Residue swaps in a minibinder for a Nitrospiraceae nucleotidase

Our target is a nucleotidase from Nitrospiraceae, and the sequence shown may be only one domain of it. Nucleotidases remove phosphate from nucleotides.

Target sequence: MPEARRRSDMRPGFAVDIDNVVAQAEREVQRIFHELTGKAWPSETYASAGGLDTSNLAPGLIEQIFDYFHERSIPTLPLVPGARRVLQQLQEDYRIVLITARRPTARPQTLAWLEEHGIPFDELHHAKDKPEVAEGIVLAVDDHPEHVSDYLEQGVRVFLMDQPWNRTFSPPGVTRVFCWDELWRMLKEPLI

The binder is a 63-residue minibinder: three helices and a short tail.

Starting binder sequence: DEDDDEDETPAERRRRKRKLARMAAANPGFEKVAKELRKQYKAAGKSASDLFDALSAIFYGFP

Modelled complex:
């Protein structure tokens, strides 16, 4: 009882994204796209801003990908290397606040996946406006430029997990990391 | 405005529009993709939030 209260009540919050930060979602999205279209997702075009050919966007394609991902894919996702281990270490000093843009209807599958992979966390929120859903957030990691921008606007120390879609995104104050071990190393470095 | 979701709070609307503007500024070609998807989504009766999610997925990755 004192241990649980000390952990949940007194620790500053670390906001952590799920997809492509803790769970590997991109390859599954690419697989769904190929299944539906017979084509490869043009991943190199993220950096070239809108290289996706809109003449090939079948009506409803994006919704079909979202629906399949939320309804079928979540149990199949691999763990991002280092996430469990680093989060286990960081939970000693931080409340681990998972904040995902996944649909609320996918909460049971999300919880089951987190349990299966032994992911330590103190809170789980489904939200698109991430800084608004939890108290006391001092640190964040996310791969989505708009979520990172939201954290920066709130003065939260934020790590950007490197992904093809964020390679041209470099606002002042963001710290880019390539893996969980790099994030952990940078947290141990003193801030001036 | 006319394309805004009726269930959106004023704060949510401001954030969505701000994010769309940032995506457009950061991603050459965004307006071409957005124009096509807006046409599709309007024809299908999809919300402004659904359109935003689709654009975000295309340029910044799914969920």
């Amino acid at each position: 009882m004192p241990e649980a209260r000390r952990r949940s009540d007194m620790r500053p919050g670390f906001a952590v994204d799920i997809d492509n930060v803790v769970a590997q979602a991109e390859r599954e999205v690419q697989r769904i796209f190929h299944e539906l279209t017979g084509k490869a997702w043009p991943s190199e075009t993220y950096a070239s801003a809108g290289g996706l050919d809109t003449s090939n966007l079948a009506p409803g394609l994006i919704e079909q990908i979202f629906d399949y991902f939320h309804e079928r894919s979540i149990p199949t996702l691999p763990l991002v290397p280092g996430a469990r281990r680093v989060l286990q270490q960081l939970q000693e000093d931080y409340r681990i606040v998972l904040i995902t843009a996944r649909r609320p209807t996918a909460r049971p599958q999300t919880l089951a996946w987190l349990e299966e992979h032994g992911i330590p966390f103190d809170e789980l929120h489904h939200a698109k406006d991430k800084p608004e859903v939890a108290e006391g957030i001092v640190l964040a990691v996310d791969d989505h430029p708009e979520h990172v921008s939201d954290y920066l606007e709130q003065g939260v120390r934020v790590f950007l997990m490197d992904q093809p879609w964020n390679r041209t995104f470099s606002p002042p104050g963001v710290t880019r990391v390539f893996c969980w071990d790099e994030l952990w190393r940078m947290l141990k470095e003193p801030l001036i | 405005d006319e394309d805004d979701d009726e269930d959106e709070t004023p704060a949510e609307r401001r954030r969505r529009k701000r994010k769309l503007a940032r995506m457009a500024a950061a991603n050459p070609g965004f307006e071409k993709v957005a124009k096509e998807l807006r046409k599709q989504y309007k024809a299908a009766g999809k919300s402004a939030s659904d359109l935003f999610d689709a654009l975000s997925a295309i340029f910044y990755g799914f969920p």

Every structure here is a model, and whether a swap strengthens, weakens or preserves binding is likewise a computed judgement, not a measurement.

Now the site. One side of it is acidic: target residues Asp129, Glu132, Glu146, Asp150 and Glu153. Facing them, helix 1 of the binder carries Arg15, Arg18, Lys19 and Arg22, all modelled in salt bridges. The other side is greasy: target Val29, Trp41, Ile62, Ile65 and Phe66 surround binder Phe62, in the tail. Between these regions, helix 2 of the binder runs near target Thr54, Leu57 and Glu63, while helix 3 spans from target Leu52 to His144. Each mutant below is compared with the baseline, the best design so far, which at first is the starting binder.

1. The first mutant carries two swaps in helix 1, Arg22 to Lys and Ala26 to Glu. It is expected to hurt badly, so the baseline stays. In the baseline, Arg22 lies against target Glu146 and forms salt bridges with Glu146, Asp150 and Glu153. Lys22 keeps only the one with Glu153. Ala26 has no steady partner, whereas Glu26 rests on target Phe169. A likely factor is the thinner charge pairing at position 22, but the swaps came together and their shares can't be separated.

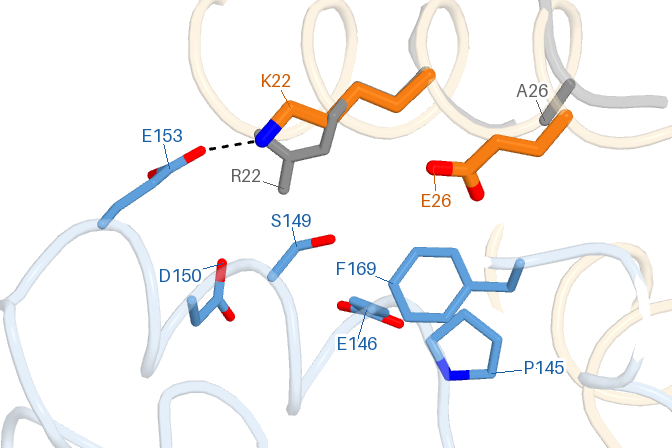
Arg22 to Lys and Ala26 to Glu, with the old side chains in gray, the new ones in orange, and target residues including Glu146, Asp150, Glu153 and Phe169 in blue. These views use one predicted model apiece and draw its polar contacts as dashes; only those that persist from model to model count as bonds in the text.

2. Next comes a single swap in helix 2, Gln40 to Ile. The model gives a predicted loss, and the baseline is kept. The Gln40 side chain hydrogen-bonds to the backbone of target Leu57. Ile40 sits against target Pro59 instead, and nearby binder Tyr41 gives up its contact and hydrogen bond with target Glu63. Isoleucine's side chain cannot hydrogen-bond at all, which probably matters where target backbone is within reach.

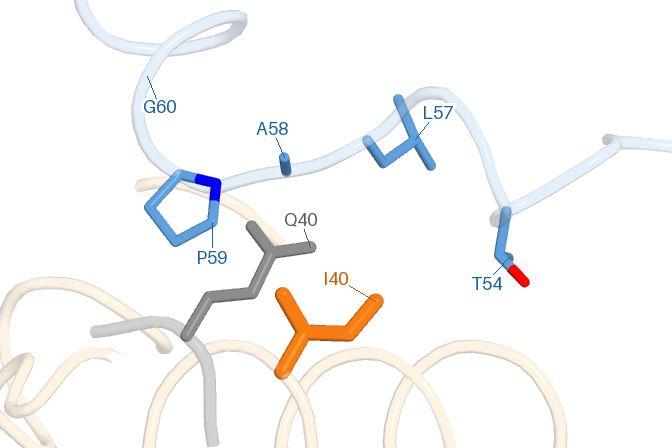
Gln40 to Ile, with target residues Thr54, Leu57, Ala58, Pro59 and Gly60.

3. Staying in helix 2, we take Leu37 to Asn. This one is expected to hurt, and again nothing is carried forward. The contacts at stake are small: Leu37 only grazes target Leu57, and Asn37 only grazes target Thr54. A plausible reading is that a polar side chain is a poor replacement for a greasy one beside leucine, though contacts this light don't fully account for the result.

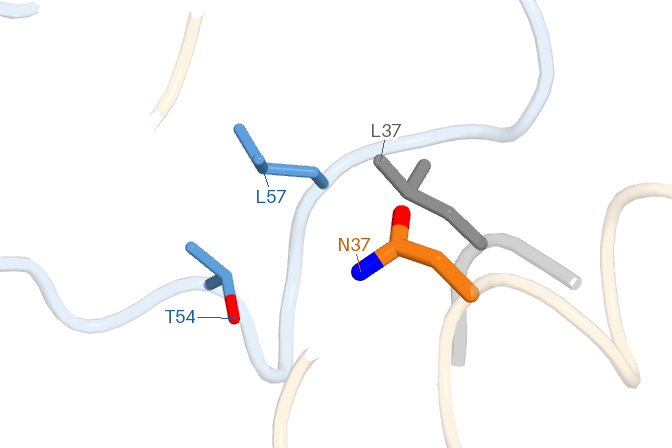
Leu37 to Asn, with target residues Thr54 and Leu57.

4. Here two swaps arrive together, Gln40 to Glu in helix 2 and Ile58 to Val in helix 3. The pair brings a predicted gain and becomes the new baseline. Glu40 lies on target Pro59, and its side chain hydrogen-bonds to the backbone of Gly60, where Gln40 had used the backbone of Leu57. Ile58 had rested on target Leu52 and Ile62. Val58 keeps Leu52, trades Ile62 for Thr54, and pairs backbone to backbone with Leu52. Holding on to a polar group at position 40 may be part of the benefit, but no mutant tells us which swap earns it.

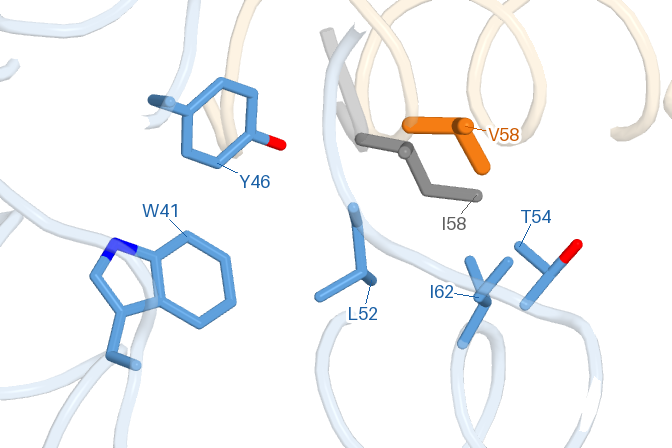
Ile58 to Val, with target residues Trp41, Tyr46, Leu52, Thr54 and Ile62.

5. On that new baseline, Arg18 becomes Lys in helix 1 and Pro63 becomes Tyr at the very end of the tail. The prediction barely moves, and the baseline stands. Lys18 keeps a salt bridge, with target Glu153 rather than Asp150. Pro63 touches only target Phe69, while Tyr63 reaches Asp19, Val29, Phe66, Phe69 and His70, with a hydrogen bond to His70. At position 18 the positive charge is preserved, which fits a neutral result. Why so many new contacts at 63 bring no predicted gain is not something the contacts explain.

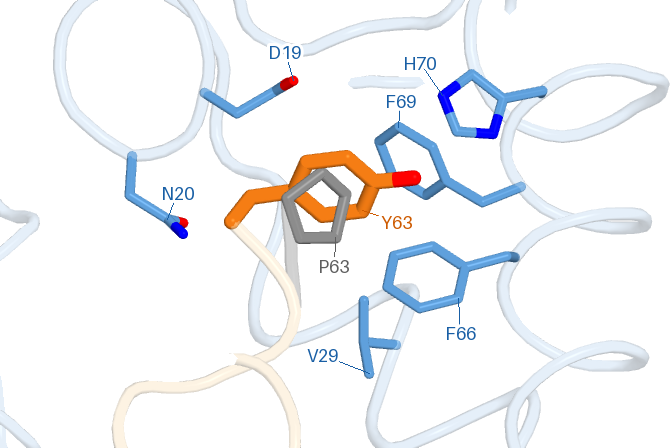
Pro63 to Tyr, with target residues Asp19, Asn20, Val29, Phe66, Phe69 and His70.

6. Arg22 to Tyr is paired with Phe62 to Leu, so both the acidic and the greasy side are altered at once. The result is a large predicted loss, and neither swap is kept. Tyr22 has none of arginine's salt bridges and lies on target Phe169. Leu62 still meets Val29 and Phe66 and picks up Phe69, but it loses Trp41, Ile62 and Ile65. The whole binder also shifts in the model. Losing a positive charge opposite an acidic patch is a reasonable suspect, yet the smaller side chain at 62 could share the blame.

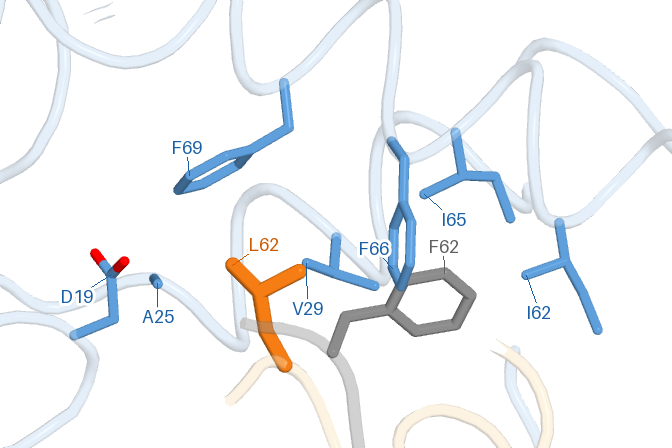
Phe62 to Leu, with target residues including Val29, Ile62, Ile65, Phe66 and Phe69.

7. Tyr60 to Phe, in helix 3, removes a single hydroxyl group. Even so, it is expected to hurt, and the baseline keeps its tyrosine. Phe60 lies on the same target residues as before, His144, Pro145 and Glu146, and its backbone still hydrogen-bonds to Trp165. The listed contacts therefore don't explain the drop. The missing hydroxyl is the only chemical change, so its polarity presumably counts for something here.

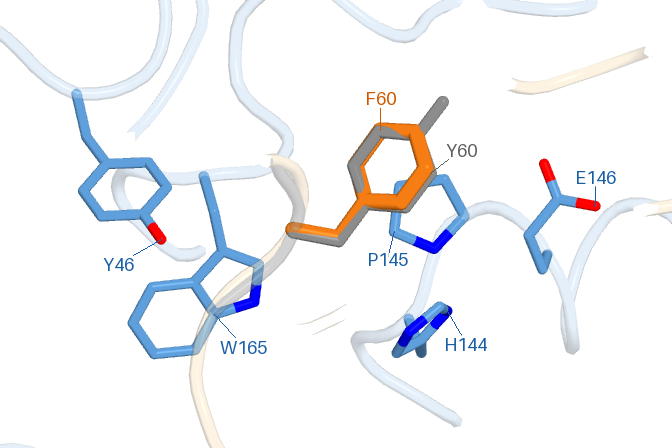
Tyr60 to Phe, with target residues Tyr46, His144, Pro145, Glu146 and Trp165.

8. In this mutant, Arg22 becomes Glu and Leu37 becomes Met. A large predicted loss follows, and the baseline is unchanged. Glu22 has no steady contact with the target, where arginine had met Glu146, Ser149, Asp150 and Glu153. Met37 keeps the baseline's contact with target Ile62 and adds Pro59. The binder shifts, and Lys19 loses its salt bridge with target Asp129. Negative charge facing negative charge would be expected to repel, which makes Glu22 the likelier culprit, though Met37 was never tried without it.

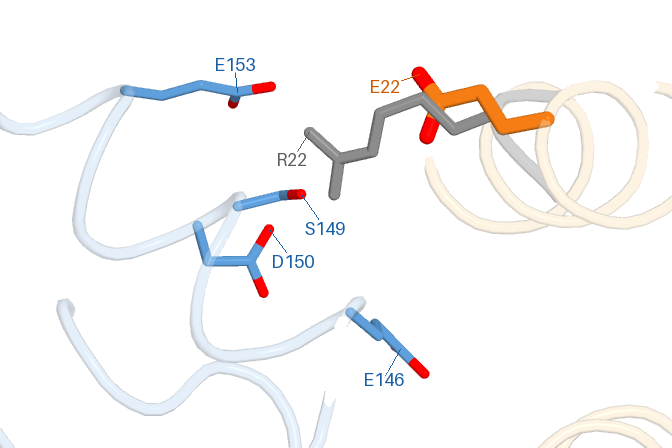
Arg22 to Glu, with target residues Glu146, Ser149, Asp150 and Glu153.

9. Tyr60 to Phe returns, now joined by Phe62 to Ile in the tail. The pair is expected to hurt badly, and it goes no further. Neither new side chain is placed with confidence, so there are no new contacts to read. One comparison does help: on this same baseline, Phe60 alone gave a smaller predicted loss, so adding Ile62 appears to deepen it. Isoleucine lacks the aromatic ring that Phe62 sets among target Val29, Trp41, Ile62, Ile65 and Phe66.

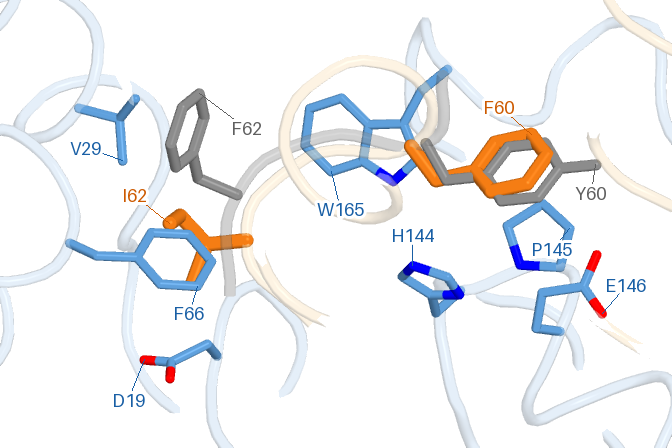
Tyr60 to Phe and Phe62 to Ile, with target residues including Val29, Phe66, His144, Pro145 and Trp165.

10. Lys19 to Asn in helix 1 comes with Ser56 to Tyr in helix 3. Again the predicted loss is large, and the baseline holds. Lys19 had salt bridges with target Asp129 and Asp150 and a side-chain hydrogen bond to the backbone of Lys128, while Ser56 hydrogen-bonded to target His144. The model can't settle where either replacement sits. Asparagine is neutral and cannot replace those salt bridges, which may be one cause, but the bulkier Tyr56 can't be ruled out as another.

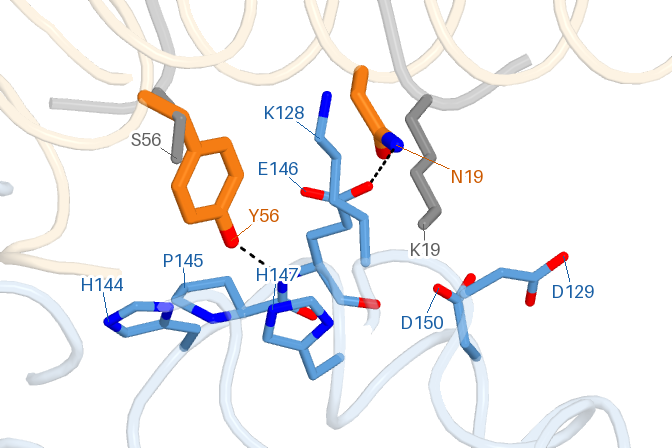
Lys19 to Asn and Ser56 to Tyr, with target residues including Lys128, Asp129, His144 and Asp150.

11. Ser49 to Gly, in helix 3, strips a side chain down to hydrogen. Binding is predicted to be about the same, and the baseline stays as it was. Ser49 hydrogen-bonds to target Lys128, and Gly49 only brushes against it. That hydrogen bond seems to contribute little, perhaps because binder Asp53 also holds Lys128, through a salt bridge.

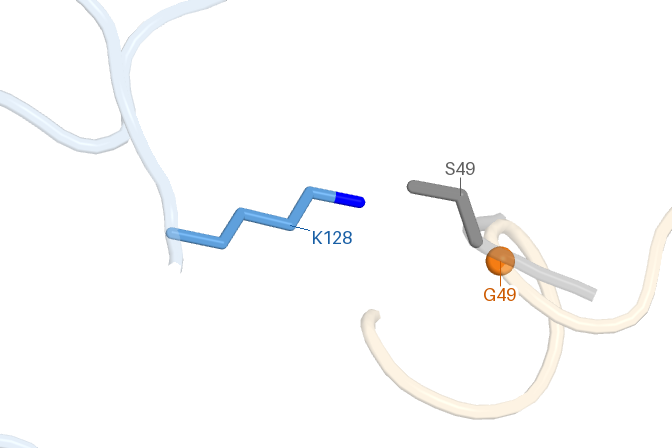
Ser49 to Gly, with target residue Lys128.

12. We return to the last residue of the tail with Pro63 to Val, this time as a single swap. It is expected to help, and it becomes the new baseline. Pro63 touches target Phe69, and Val63 touches both Phe69 and Asp19. Elsewhere, binder Phe62 gains target Leu52 and Lys19 gains Glu146. Valine is a compact greasy side chain, which suits a neighbor like Phe69, and because the swap stands alone the predicted gain belongs to it.

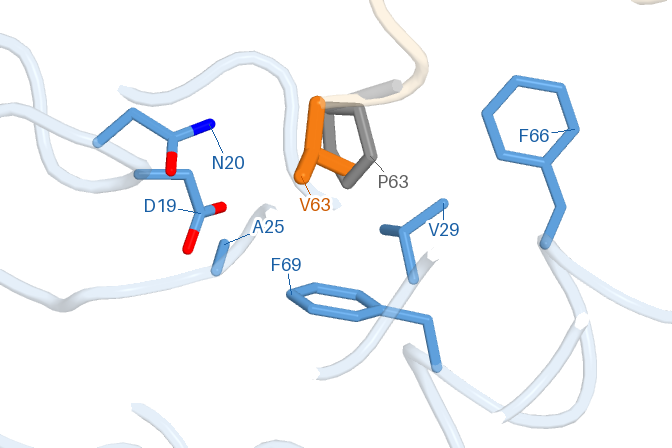
Pro63 to Val, with target residues Asp19, Asn20, Ala25, Val29, Phe66 and Phe69.

13. The same position is then emptied, Val63 to Gly. This gives a large predicted loss, and valine is retained. Gly63 makes only glancing contact with target residues such as Asp19 and Ala101, and the contact with Phe69 is gone. Further away, Arg22 loses its salt bridge with target Asp150. With no side chain, glycine has nothing greasy to offer Phe69, which probably accounts for part of the drop.

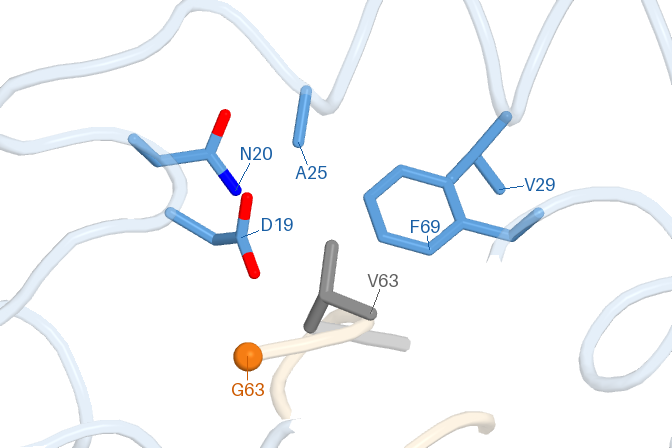
Val63 to Gly, with target residues Asp19, Asn20, Ala25, Val29 and Phe69.

14. Both tail positions now change together, Phe62 to Trp and Val63 to Leu. The mutant is expected to hurt, so the baseline keeps Phe62 and Val63. Trp62 meets target Trp41 but no longer Leu52. Leu63 reaches further than valine, adding Phe66, His70, Ala101 and Arg102. Meanwhile the backbone of binder Ala57 loses its hydrogen bond to target Tyr46. Both new side chains are larger, and crowding is a possible reason, though the two can't be told apart.

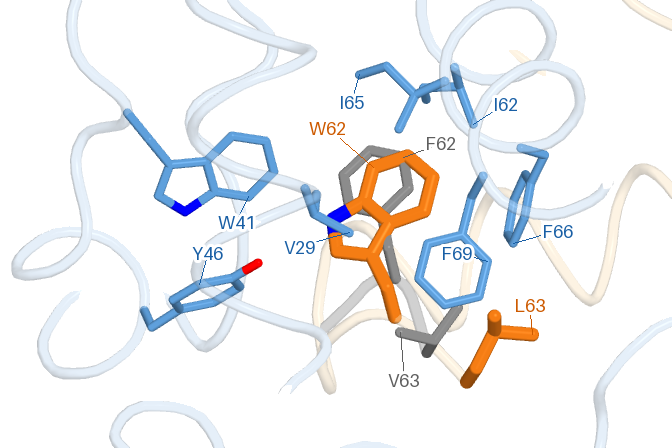
Phe62 to Trp and Val63 to Leu, with target residues including Val29, Trp41, Ile62, Ile65, Phe66 and Phe69.

15. Tyr60 to Phe is tested once more, now against the baseline with Val63. It is again a predicted loss, and tyrosine stays. Phe60 still lies on target His144, Pro145 and Glu146, but this time the backbone hydrogen bond to Trp165 disappears. Since the earlier Phe60 mutant kept that bond and was still expected to hurt, the bond can't be the whole story, and the lost hydroxyl remains the common thread.

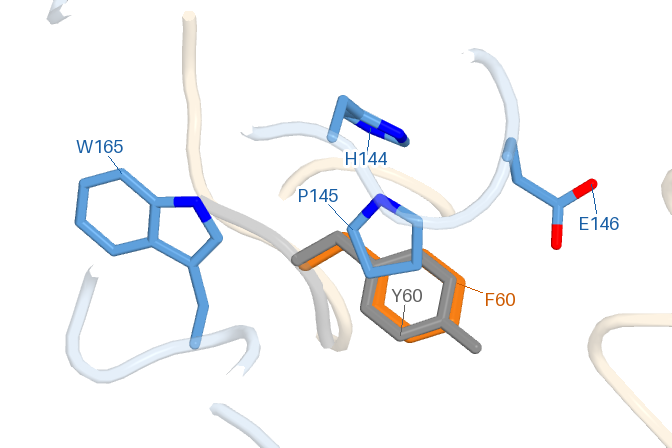
Tyr60 to Phe, with target residues His144, Pro145, Glu146 and Trp165.

That was the last mutant. The best design overall is the baseline as it now stands, the starting binder with Glu40, Val58 and Val63, and it is predicted to bind far better than the start.

Final binder sequence: DEDDDEDETPAERRRRKRKLARMAAANPGFEKVAKELRKEYKAAGKSASDLFDALSAVFYGFV

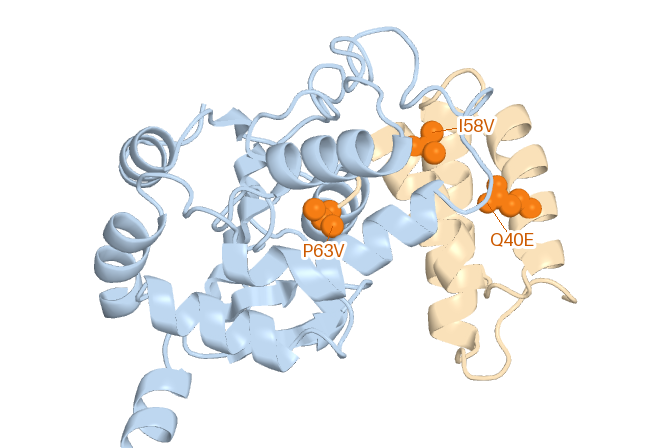
The whole final complex, with the target in pale blue, the binder in pale orange, and the side chains that differ from the start as orange spheres.

So what does this target want from a binder? Opposite its acidic patch, the predictions favor positive charge. Arg22 is the clearest case: Lys, Tyr and Glu all came with large predicted losses, though always beside a second swap. Lys19 looks similar on thinner evidence, and at position 18 lysine seems an acceptable stand-in for arginine.

In helix 2, they favor a side chain at position 40 that can hydrogen-bond to target backbone. Isoleucine was expected to hurt there, while glutamate came in with a gain it shares with Val58. Position 37 is better greasy than polar, judging by asparagine.

In helix 3, position 60 calls for tyrosine, since phenylalanine fell short both times it was tried alone. Position 49 is forgiving.

In the tail, phenylalanine is favored at 62; Leu, Ile and Trp all appeared in losing pairs. Position 63 prefers compact, greasy valine to proline, and glycine is the one to avoid. More contacts there are no guarantee: Tyr63 and Leu63 both touched more of the target, yet neither mutant was predicted to beat its baseline.